Editing an antibody against a Papaver ubiquitin-like domain

The target is a ubiquitin-like domain-containing protein from Papaver: MSAVTSVGLEDYGTATREQAGFITVKVIYNVDKTEIFFRIRSNVQLCKLMIAYGARKDLDIKYLRFLFNGIVIKPHQTPIKLGMEDGDEIDCMQEVGGGGYAYANHQT

The starting antibody Fv, numbered sequentially along each chain, is: VH: QVQLVQSGAEVKKPGASVKVSCKASGYTFTDYVIHWVRQAPGQGLEWMGRIDPVFGITKYAPRLQDRVTMTRDTSTSTVYMELSSLRSEDTAVYYCASGEIGPEYWGQGTTVTVSS VL: DVVMTQSPLSLPVTLGQPASISCKSSQSLSPRKIAAYSNWFQQRPGQSPRRLIYQLSNRDPGVPDRFSGSGSGTDFTLKISRVEAEDVGVYYCLQMVQGADLFGQGTRLEIK

Modelled complex:
């Protein structure tokens, strides 16, 4: 794999990974439509947002699925890599564990 | 060695429906969104829509949204694209594609011919 | 309605010479969105499309170094530094933002 030699070709302007600015993003929970805003560096690994979100909502993040622009967010991805900007929205969804969410929806 | 294997060619009459399957292997099926793209003879690529395999959440191209339905079966790692009320202009090769960021891996294509 | 305009649509090139294909969205996108969601595909006759470039400038594995991608304002560009006979085919841009993915019309590259 020769990926190391291409690092310099992705420099857009003066910003570096360490100098990336902050953005504010909104996380919307699909169960109750609550919204939580996070101010994060645009180069942070999004696992940190997921962990902070789980702590804030008192939810176990291994049962959550985070989507942005139709893309499943992976823990190592960053706002810059996903093209997130100030004011963008992330959908937080609860993953189905063997049909449990369908039963819960039926009950309500 | 991600693979997307599609169902075989179809010949249909105008007004019928077609359902094309796409079976994924070589990766965890729920990790990536699946796209459908078609190409009429001698024409360019037309994005039809995408489906999230976990929740079945779809997004369809506006000009097809009244006729296209995408579904999935997680037990067989398979997505389906169904196009109803077929017209001659729906004659095309239909592709499924998958990937972490957009359509990286492509199926072999399924030829659908609509003729009277 | 958002359209992707690809230019040129036909590109005859002499072997060994450079080639350049550009793509433009009718709707303005920020540089970050262009960088995240601009892609290039190659389709040889009778084959499925093959992605060459993702996220504006990253080559997929196995794509030769003579292919490169870049962006300027609302435009993004695929360049081939020296065209080879195997490069014959149709090239498509794709942009995945705006609620739906949009392909350009295609550029047919031929050796003259």
């Amino acid at each position: 794999m020769s990926a190391v030699t291409s690092v310099g070709l992705e420099d857009y302007g003066t910003a570096t990974r360490e100098q990336a600015g902050f953005i504010t993003v909104k996380v919307i929970y699909n169960v109750d439509k609550t919204e939580i805003f996070f101010r994060i560096r645009s180069n942070v690994q999004l696992c940190k947002l997921m962990i902070a979100y789980g702590a804030r909502k008192d939810l176990d993040i291994k049962y959550l699925r985070f989507l942005f622009n139709g893309i499943v967010i992976k823990p190592h991805q960053t706002p810059i890599k996903l093209g997130m900007e100030d004011g963008d929205e992330i959908d937080c969804m609860q993953e189905v564990g063997g049909g449990g969410y369908a039963y819960a929806n039926h009950q309500t | 060695q991600v693979q997307l294997v599609q169902s075989g060619a179809e010949v249909k009459k105008p007004g019928a429906s077609v359902k094309v399957s796409c079976k994924a292997s070589g990766y965890t099926f729920t990790d990536y969104v699946i796209h459908w793209v078609r190409q009429a003879p001698g024409q360019g690529l037309e994005w039809m829509g995408r489906i999230d395999p976990v929740f079945g959440i779809t997004k369809y191209a506006p000009r097809l949204q009244d006729r296209v339905t995408m579904t999935r079966d997680t037990s067989t790692s398979t997505v389906y694209m169904e196009l109803s009320s077929l017209r001659s202009e729906d004659t095309a090769v239909y592709y499924c594609a998958s990937g972490e960021i957009g359509p990286e891996y492509w199926g072999q294509g399924t030829t659908v011919t609509v003729s009277s | 309605d958002v359209v992707m305009t690809q230019s040129p649509l036909s590109l005859p090139v002499t072997l060994g010479q450079p080639a350049s294909i550009s793509c433009k969205s009718s709707q303005s996108l920020s540089p970050r969105k262009i960088a995240a969601y601009s892609n290039w595909f190659q389709q040889r006759p009778g084959q499925s499309p093959r992605r060459l470039i993702y996220q504006l400038s990253n080559r997929d594995p196995g794509v030769p170094d003579r292919f490169s991608g870049s962006g300027s304002g609302t435009d993004f560009t695929l360049k081939i530094s020296r065209v080879e006979a195997e490069d014959v085919g149709v090239y498509y841009c794709l942009q995945m933002v705006q609620g739906a993915d949009l392909f350009g019309q295609g550029t047919r590259l031929e050796i003259k």

All structures and binding effects here are predicted, not measured, and may be mistaken.

The first variant combines light-chain Leu56His and Val97Leu. Here the pair lowers predicted binding. In the parent, Leu56 in CDR-L2 has no stable contact, and Val97 in CDR-L3 only grazes target Asn69. The variant cannot be placed reliably on the target, and such sparse contacts do not explain the loss. The starting design remains the parent.

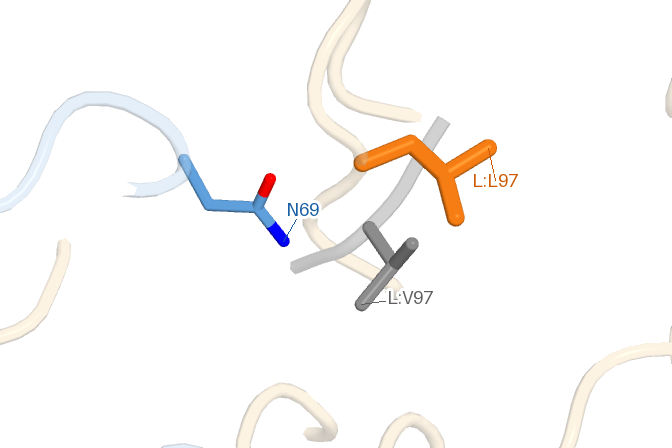
Light-chain Val97Leu is shown by target Asn69, with the old side chain gray, the new one orange and the target blue. Only one of the repeated predictions is pictured each time, with dashes for its possible hydrogen bonds; the text counts only contacts that most of the models share.

With heavy-chain Phe55Tyr, predicted affinity stays about where it was. Both rings at this CDR-H2 position lie against target Arg65, Met93, Gln94 and Glu95. Tyrosine adds hydrogen bonds to the backbone of the last two, which may only repay the cost of removing water from its hydroxyl. The edit is not kept.

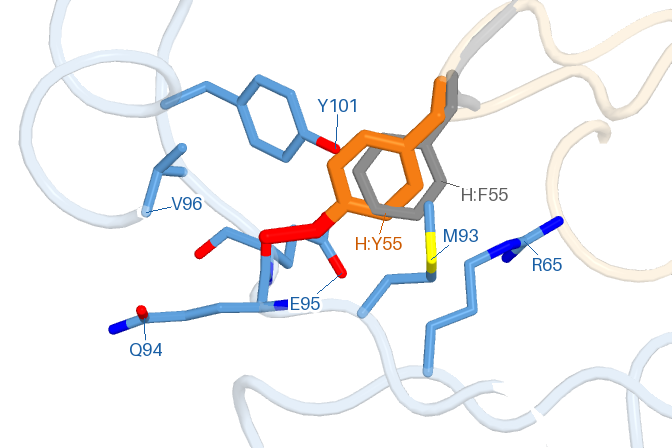
Heavy-chain Phe55Tyr is shown with target Arg65, Met93, Gln94 and Glu95.

Against the target, the heavy-chain Asp52Gln form is predicted to perform far worse than the parent. Asp52 in CDR-H2 forms a salt bridge with target Arg65, on a strand. Glutamine is longer and neutral, and the variant has no dependable bound arrangement, suggesting that a short acid suits this spot. Asp52 stays.

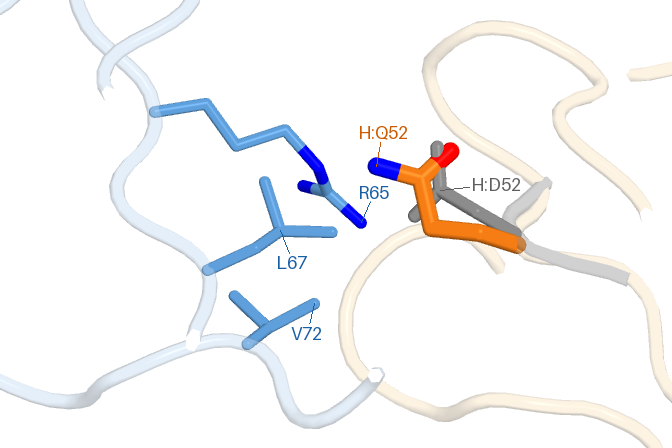
Heavy-chain Asp52Gln is overlaid on the parent's pose near target Arg65, Leu67 and Val72.

Heavy-chain Pro53Ile keeps predicted binding roughly steady. The CDR-H2 proline brushes target Arg65, while isoleucine makes no lasting contact. Heavy-chain Arg50 gains a hydrogen bond to the target Asn69 backbone, but target Arg65 loses its hydrogen bond with heavy-chain Thr30 and its salt bridge with heavy-chain Asp52. Losing that bridge therefore seems tolerable in some settings. The parent is unchanged.

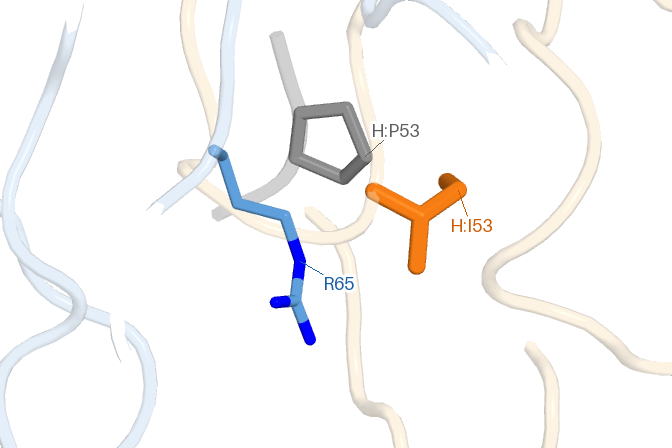
Heavy-chain Pro53Ile is shown beside target Arg65.

With heavy-chain Phe55Asp, predicted affinity falls sharply. The ring that covered target Arg65 and Met93 through Glu95 is gone, and no convincing complex emerges. A short, charged side chain probably cannot replace that broad packing surface, so Phe55 remains.

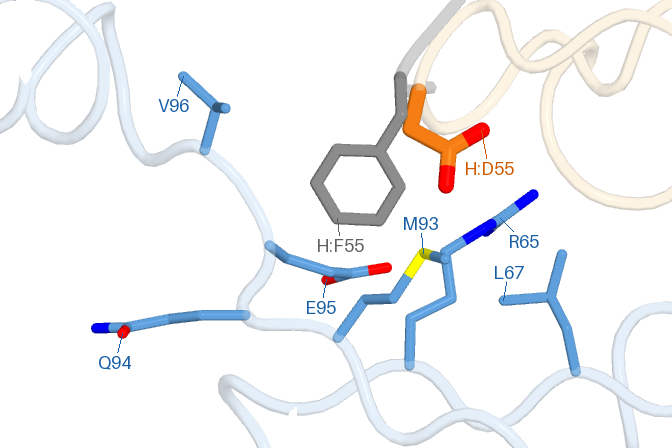
Heavy-chain Phe55Asp is overlaid on the parent's pose among target Arg65, Met93, Gln94 and Glu95.

The heavy-chain Phe55Glu form is predicted to perform on a par with the parent. Glutamate still rests against target Met93 and hydrogen-bonds to the Gln94 backbone. Among other shifts, heavy-chain Val54 gains contact with target Glu95 and Val96, while heavy-chain Asp31 loses its hydrogen bond to target Lys74. Charge alone thus cannot explain the aspartate result, and glutamate's extra reach may be what matters. The edit is set aside.

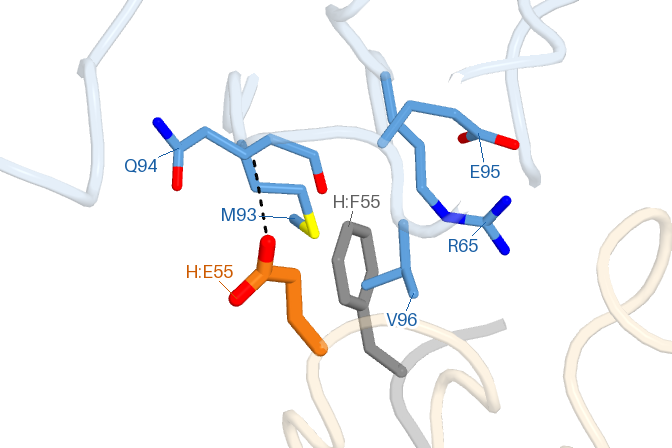
Heavy-chain Phe55Glu is shown with target Arg65 and Met93 through Val96.

Together, heavy-chain Phe55Leu and light-chain Lys33Tyr lower predicted binding greatly. Leucine removes the aromatic ring, and tyrosine removes a CDR-L1 lysine that pairs with target Asp88 and hydrogen-bonds to the Gly83 backbone. The variant's placement is uncertain, and either loss could be responsible. Neither edit is kept.

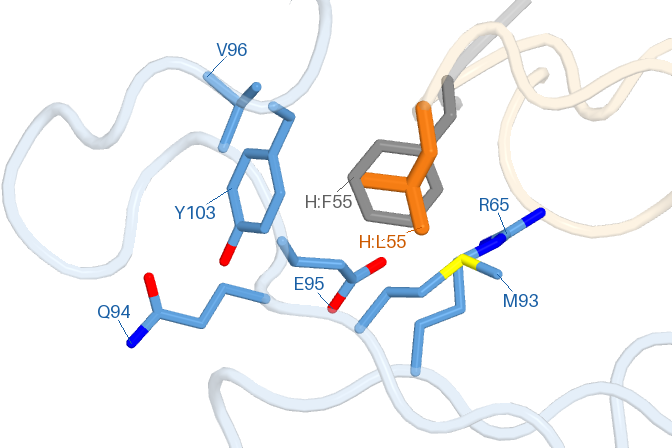
Heavy-chain Phe55Leu is shown near target Arg65, Met93, Glu95 and Tyr103.

With heavy-chain Asp31Gln and light-chain Tyr37Ser, computed affinity is about unchanged. Asp31 in CDR-H1 holds target Lys74 through a salt bridge and a backbone hydrogen bond, whereas glutamine merely skims Val72 and Lys74. Tyr37 in CDR-L1 lies against target Ile71 and Leu82 and bonds to the latter's backbone, whereas serine makes no steady contact. The contacts do not explain why these losses cost so little. The parent stands.

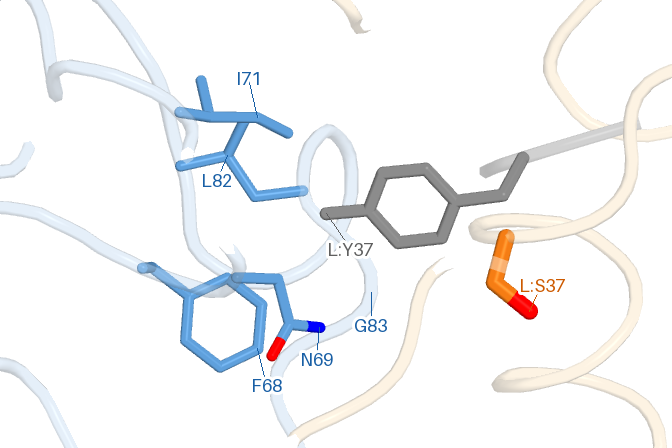
Light-chain Tyr37Ser is shown with target Phe68, Asn69, Ile71 and Leu82.

Against the target, the form with light-chain Ser30Gln and Arg32Trp is expected to perform far worse than the parent. In CDR-L1, Ser30 hydrogen-bonds to target Glu85, while Arg32 lies along Gly83 and Glu85 and bonds to the Met84 backbone. The variant finds no well-defined pose. Added bulk or lost positive charge beside this acidic loop could be the cause, and both edits are dropped.

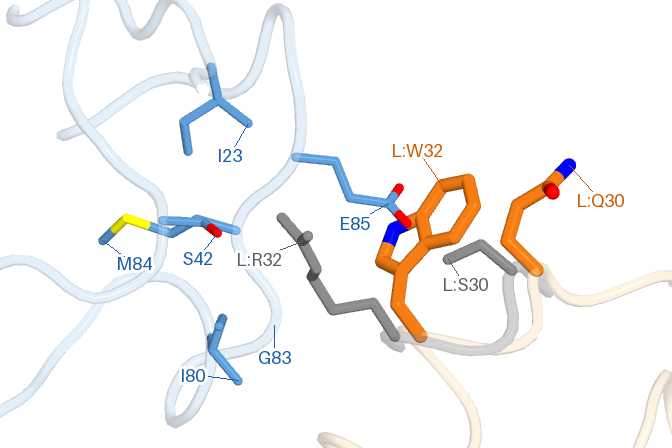
Light-chain Ser30Gln and Arg32Trp are overlaid on the parent's pose by target Gly83, Met84 and Glu85.

Light-chain Gln55Leu lowers modelled binding steeply. Gln55 in CDR-L2 hydrogen-bonds to the backbone of target Lys81, in a helix. Leucine's side chain cannot make that bond, which may be why the variant lacks a reliable position on the target. The glutamine is retained.

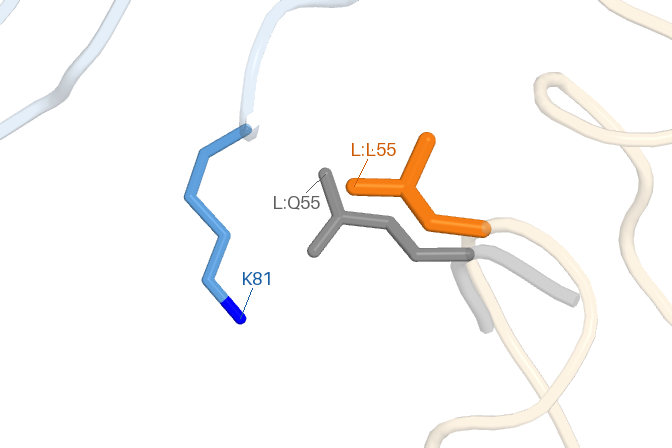
Light-chain Gln55Leu is overlaid on the parent's pose beside target Lys81.

With light-chain Arg32Lys, predicted affinity rises. Lysine preserves the packing against target Gly83 and Glu85 but gives up arginine's hydrogen bond to the Met84 backbone. The contacts alone do not explain the gain, though a slimmer cation may fit this acidic loop more easily. This variant becomes the parent.

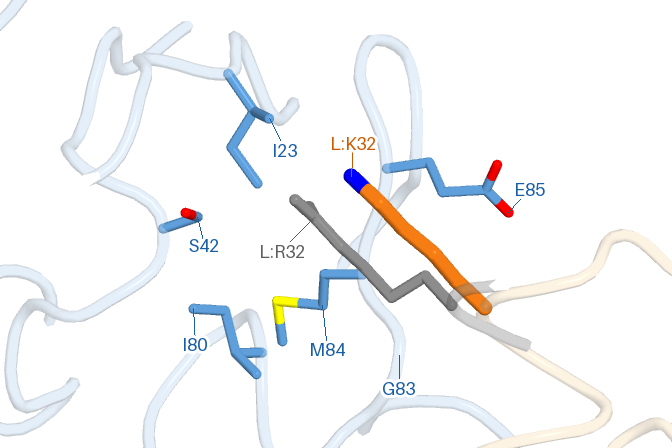
Light-chain Arg32Lys is shown with target Gly83, Met84 and Glu85.

The form with heavy-chain Phe55Tyr and Ile57Tyr is predicted to perform better than the new parent. In that parent's CDR-H2, Phe55 meets target Arg65 and Glu95, and Ile57 only grazes target Leu67 and Tyr101. After the edits the antibody shifts. Tyr55 also covers target Met93 and Gln94 and hydrogen-bonds to the Tyr63 backbone, while Tyr57 settles against target Asn30 and Met93. Elsewhere, heavy-chain Asp31 regains a salt bridge with target Lys74, and light-chain Tyr37 reaches target Phe68.

Phe55Tyr alone was neutral earlier, which hints that the larger side chain at 57 matters, but the parent differed and the tyrosines may cooperate. Both are carried forward.

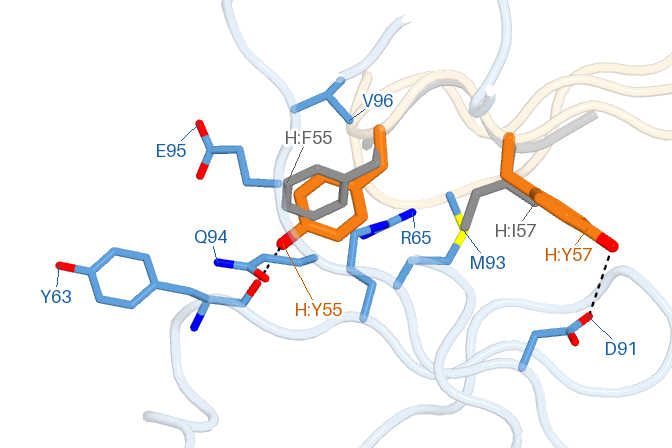
Heavy-chain Phe55Tyr and Ile57Tyr are shown near target Tyr63, Arg65 and Met93, with the old binder laid onto the new pose.

Heavy-chain Val33Leu raises predicted binding. Valine in CDR-H1 scarcely reaches target Leu67, Gly70 and Val72, whereas leucine sits against Gly70 and Val72. The longer nonpolar side chain probably fills a gap, outweighing a lost contact between light-chain Met96 and target Ile71. The edit joins the parent.

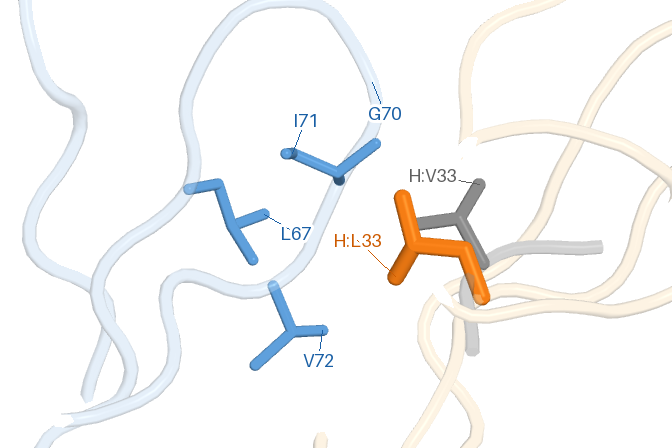
Heavy-chain Val33Leu is shown with target Leu67, Gly70, Ile71 and Val72.

With the reversions heavy-chain Tyr57Ile and light-chain Lys32Arg, predicted affinity falls a long way. In the current parent, Tyr57 contacts target Asn30, Met93 and Tyr103 and hydrogen-bonds to Asn30 and the Gln94 backbone. Isoleucine keeps only Met93. Arginine restores its bond to the target Met84 backbone, but heavy-chain Leu33 and Asp52 lose their packing against target Val72 and Arg65, respectively. The missing tyrosine is a plausible cause, although arginine also fared worse than lysine before. Neither reversion is kept.

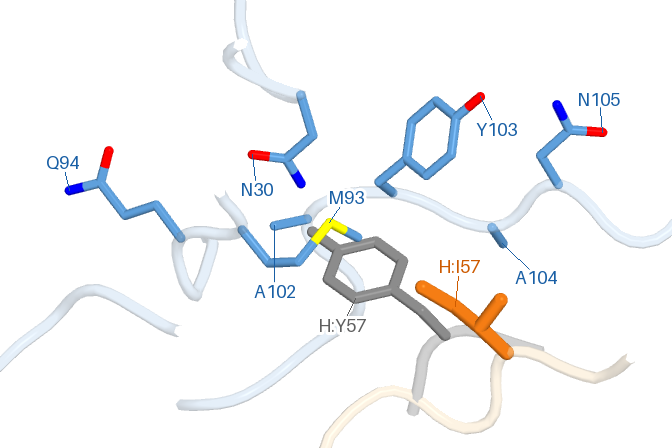
Heavy-chain Tyr57Ile is shown with target Asn30, Met93, Gln94 and Tyr103.

Against the target, the light-chain Met96Gln form is expected to perform about as well as the parent. Either residue at this CDR-L3 position hydrogen-bonds to target Asn69 through its own backbone, which probably explains why the swap matters little. Met96 stays.

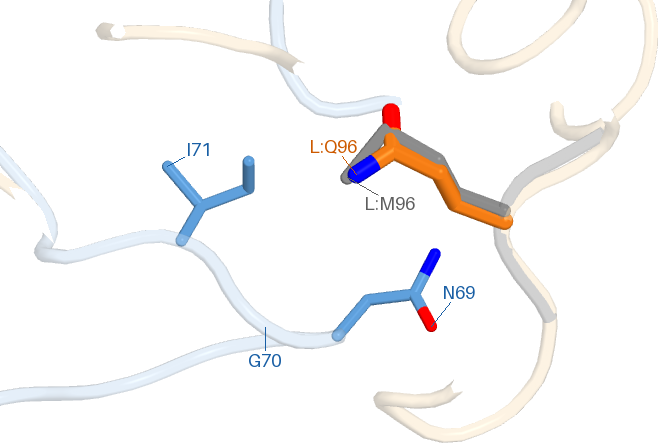
Light-chain Met96Gln is shown beside target Asn69, Gly70 and Ile71.

The best design carries heavy-chain Val33Leu, Phe55Tyr and Ile57Tyr with light-chain Arg32Lys, and is predicted to bind far better than the start, with a confidently modelled interface: VH: QVQLVQSGAEVKKPGASVKVSCKASGYTFTDYLIHWVRQAPGQGLEWMGRIDPVYGYTKYAPRLQDRVTMTRDTSTSTVYMELSSLRSEDTAVYYCASGEIGPEYWGQGTTVTVSS VL: DVVMTQSPLSLPVTLGQPASISCKSSQSLSPKKIAAYSNWFQQRPGQSPRRLIYQLSNRDPGVPDRFSGSGSGTDFTLKISRVEAEDVGVYYCLQMVQGADLFGQGTRLEIK

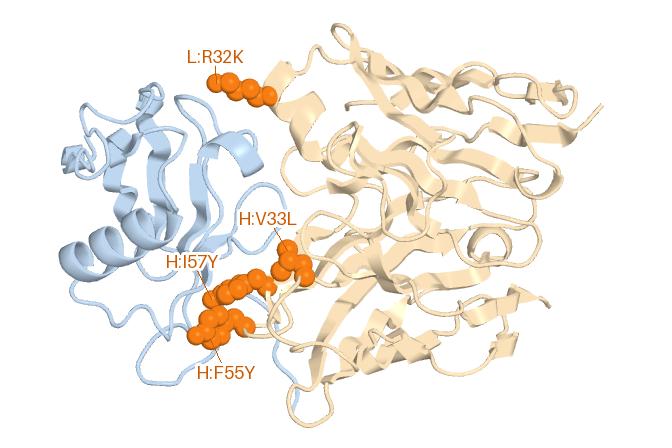
The whole final complex is shown with the target pale blue, the binder pale orange and the side chains changed from the start as orange spheres.

On the heavy chain, the predictions favor a CDR-H2 that covers target Arg65 and Met93, with aspartate at 52 and tyrosines together at 55 and 57, supplying both broad packing and hydrogen bonds. They also favor leucine at heavy-chain 33, a nonpolar side chain long enough to reach target Gly70 and Val72.

On the light chain, they favor lysine over arginine at 32, beside target Glu85, and a hydrogen-bonding glutamine at 55 for the target Lys81 backbone. Light-chain Ser30 and Lys33 appear to suit the acidic loop bearing target Glu85 and Asp88, although each was changed only alongside another edit. Heavy-chain 31 and 53 and light-chain 37 and 96 look more tolerant.

The predictions argue against glutamine at heavy-chain 52, aspartate at heavy-chain 55 and leucine at light-chain 55. Less certainly, they also disfavor trading the positive charges of CDR-L1 for bulky aromatic rings.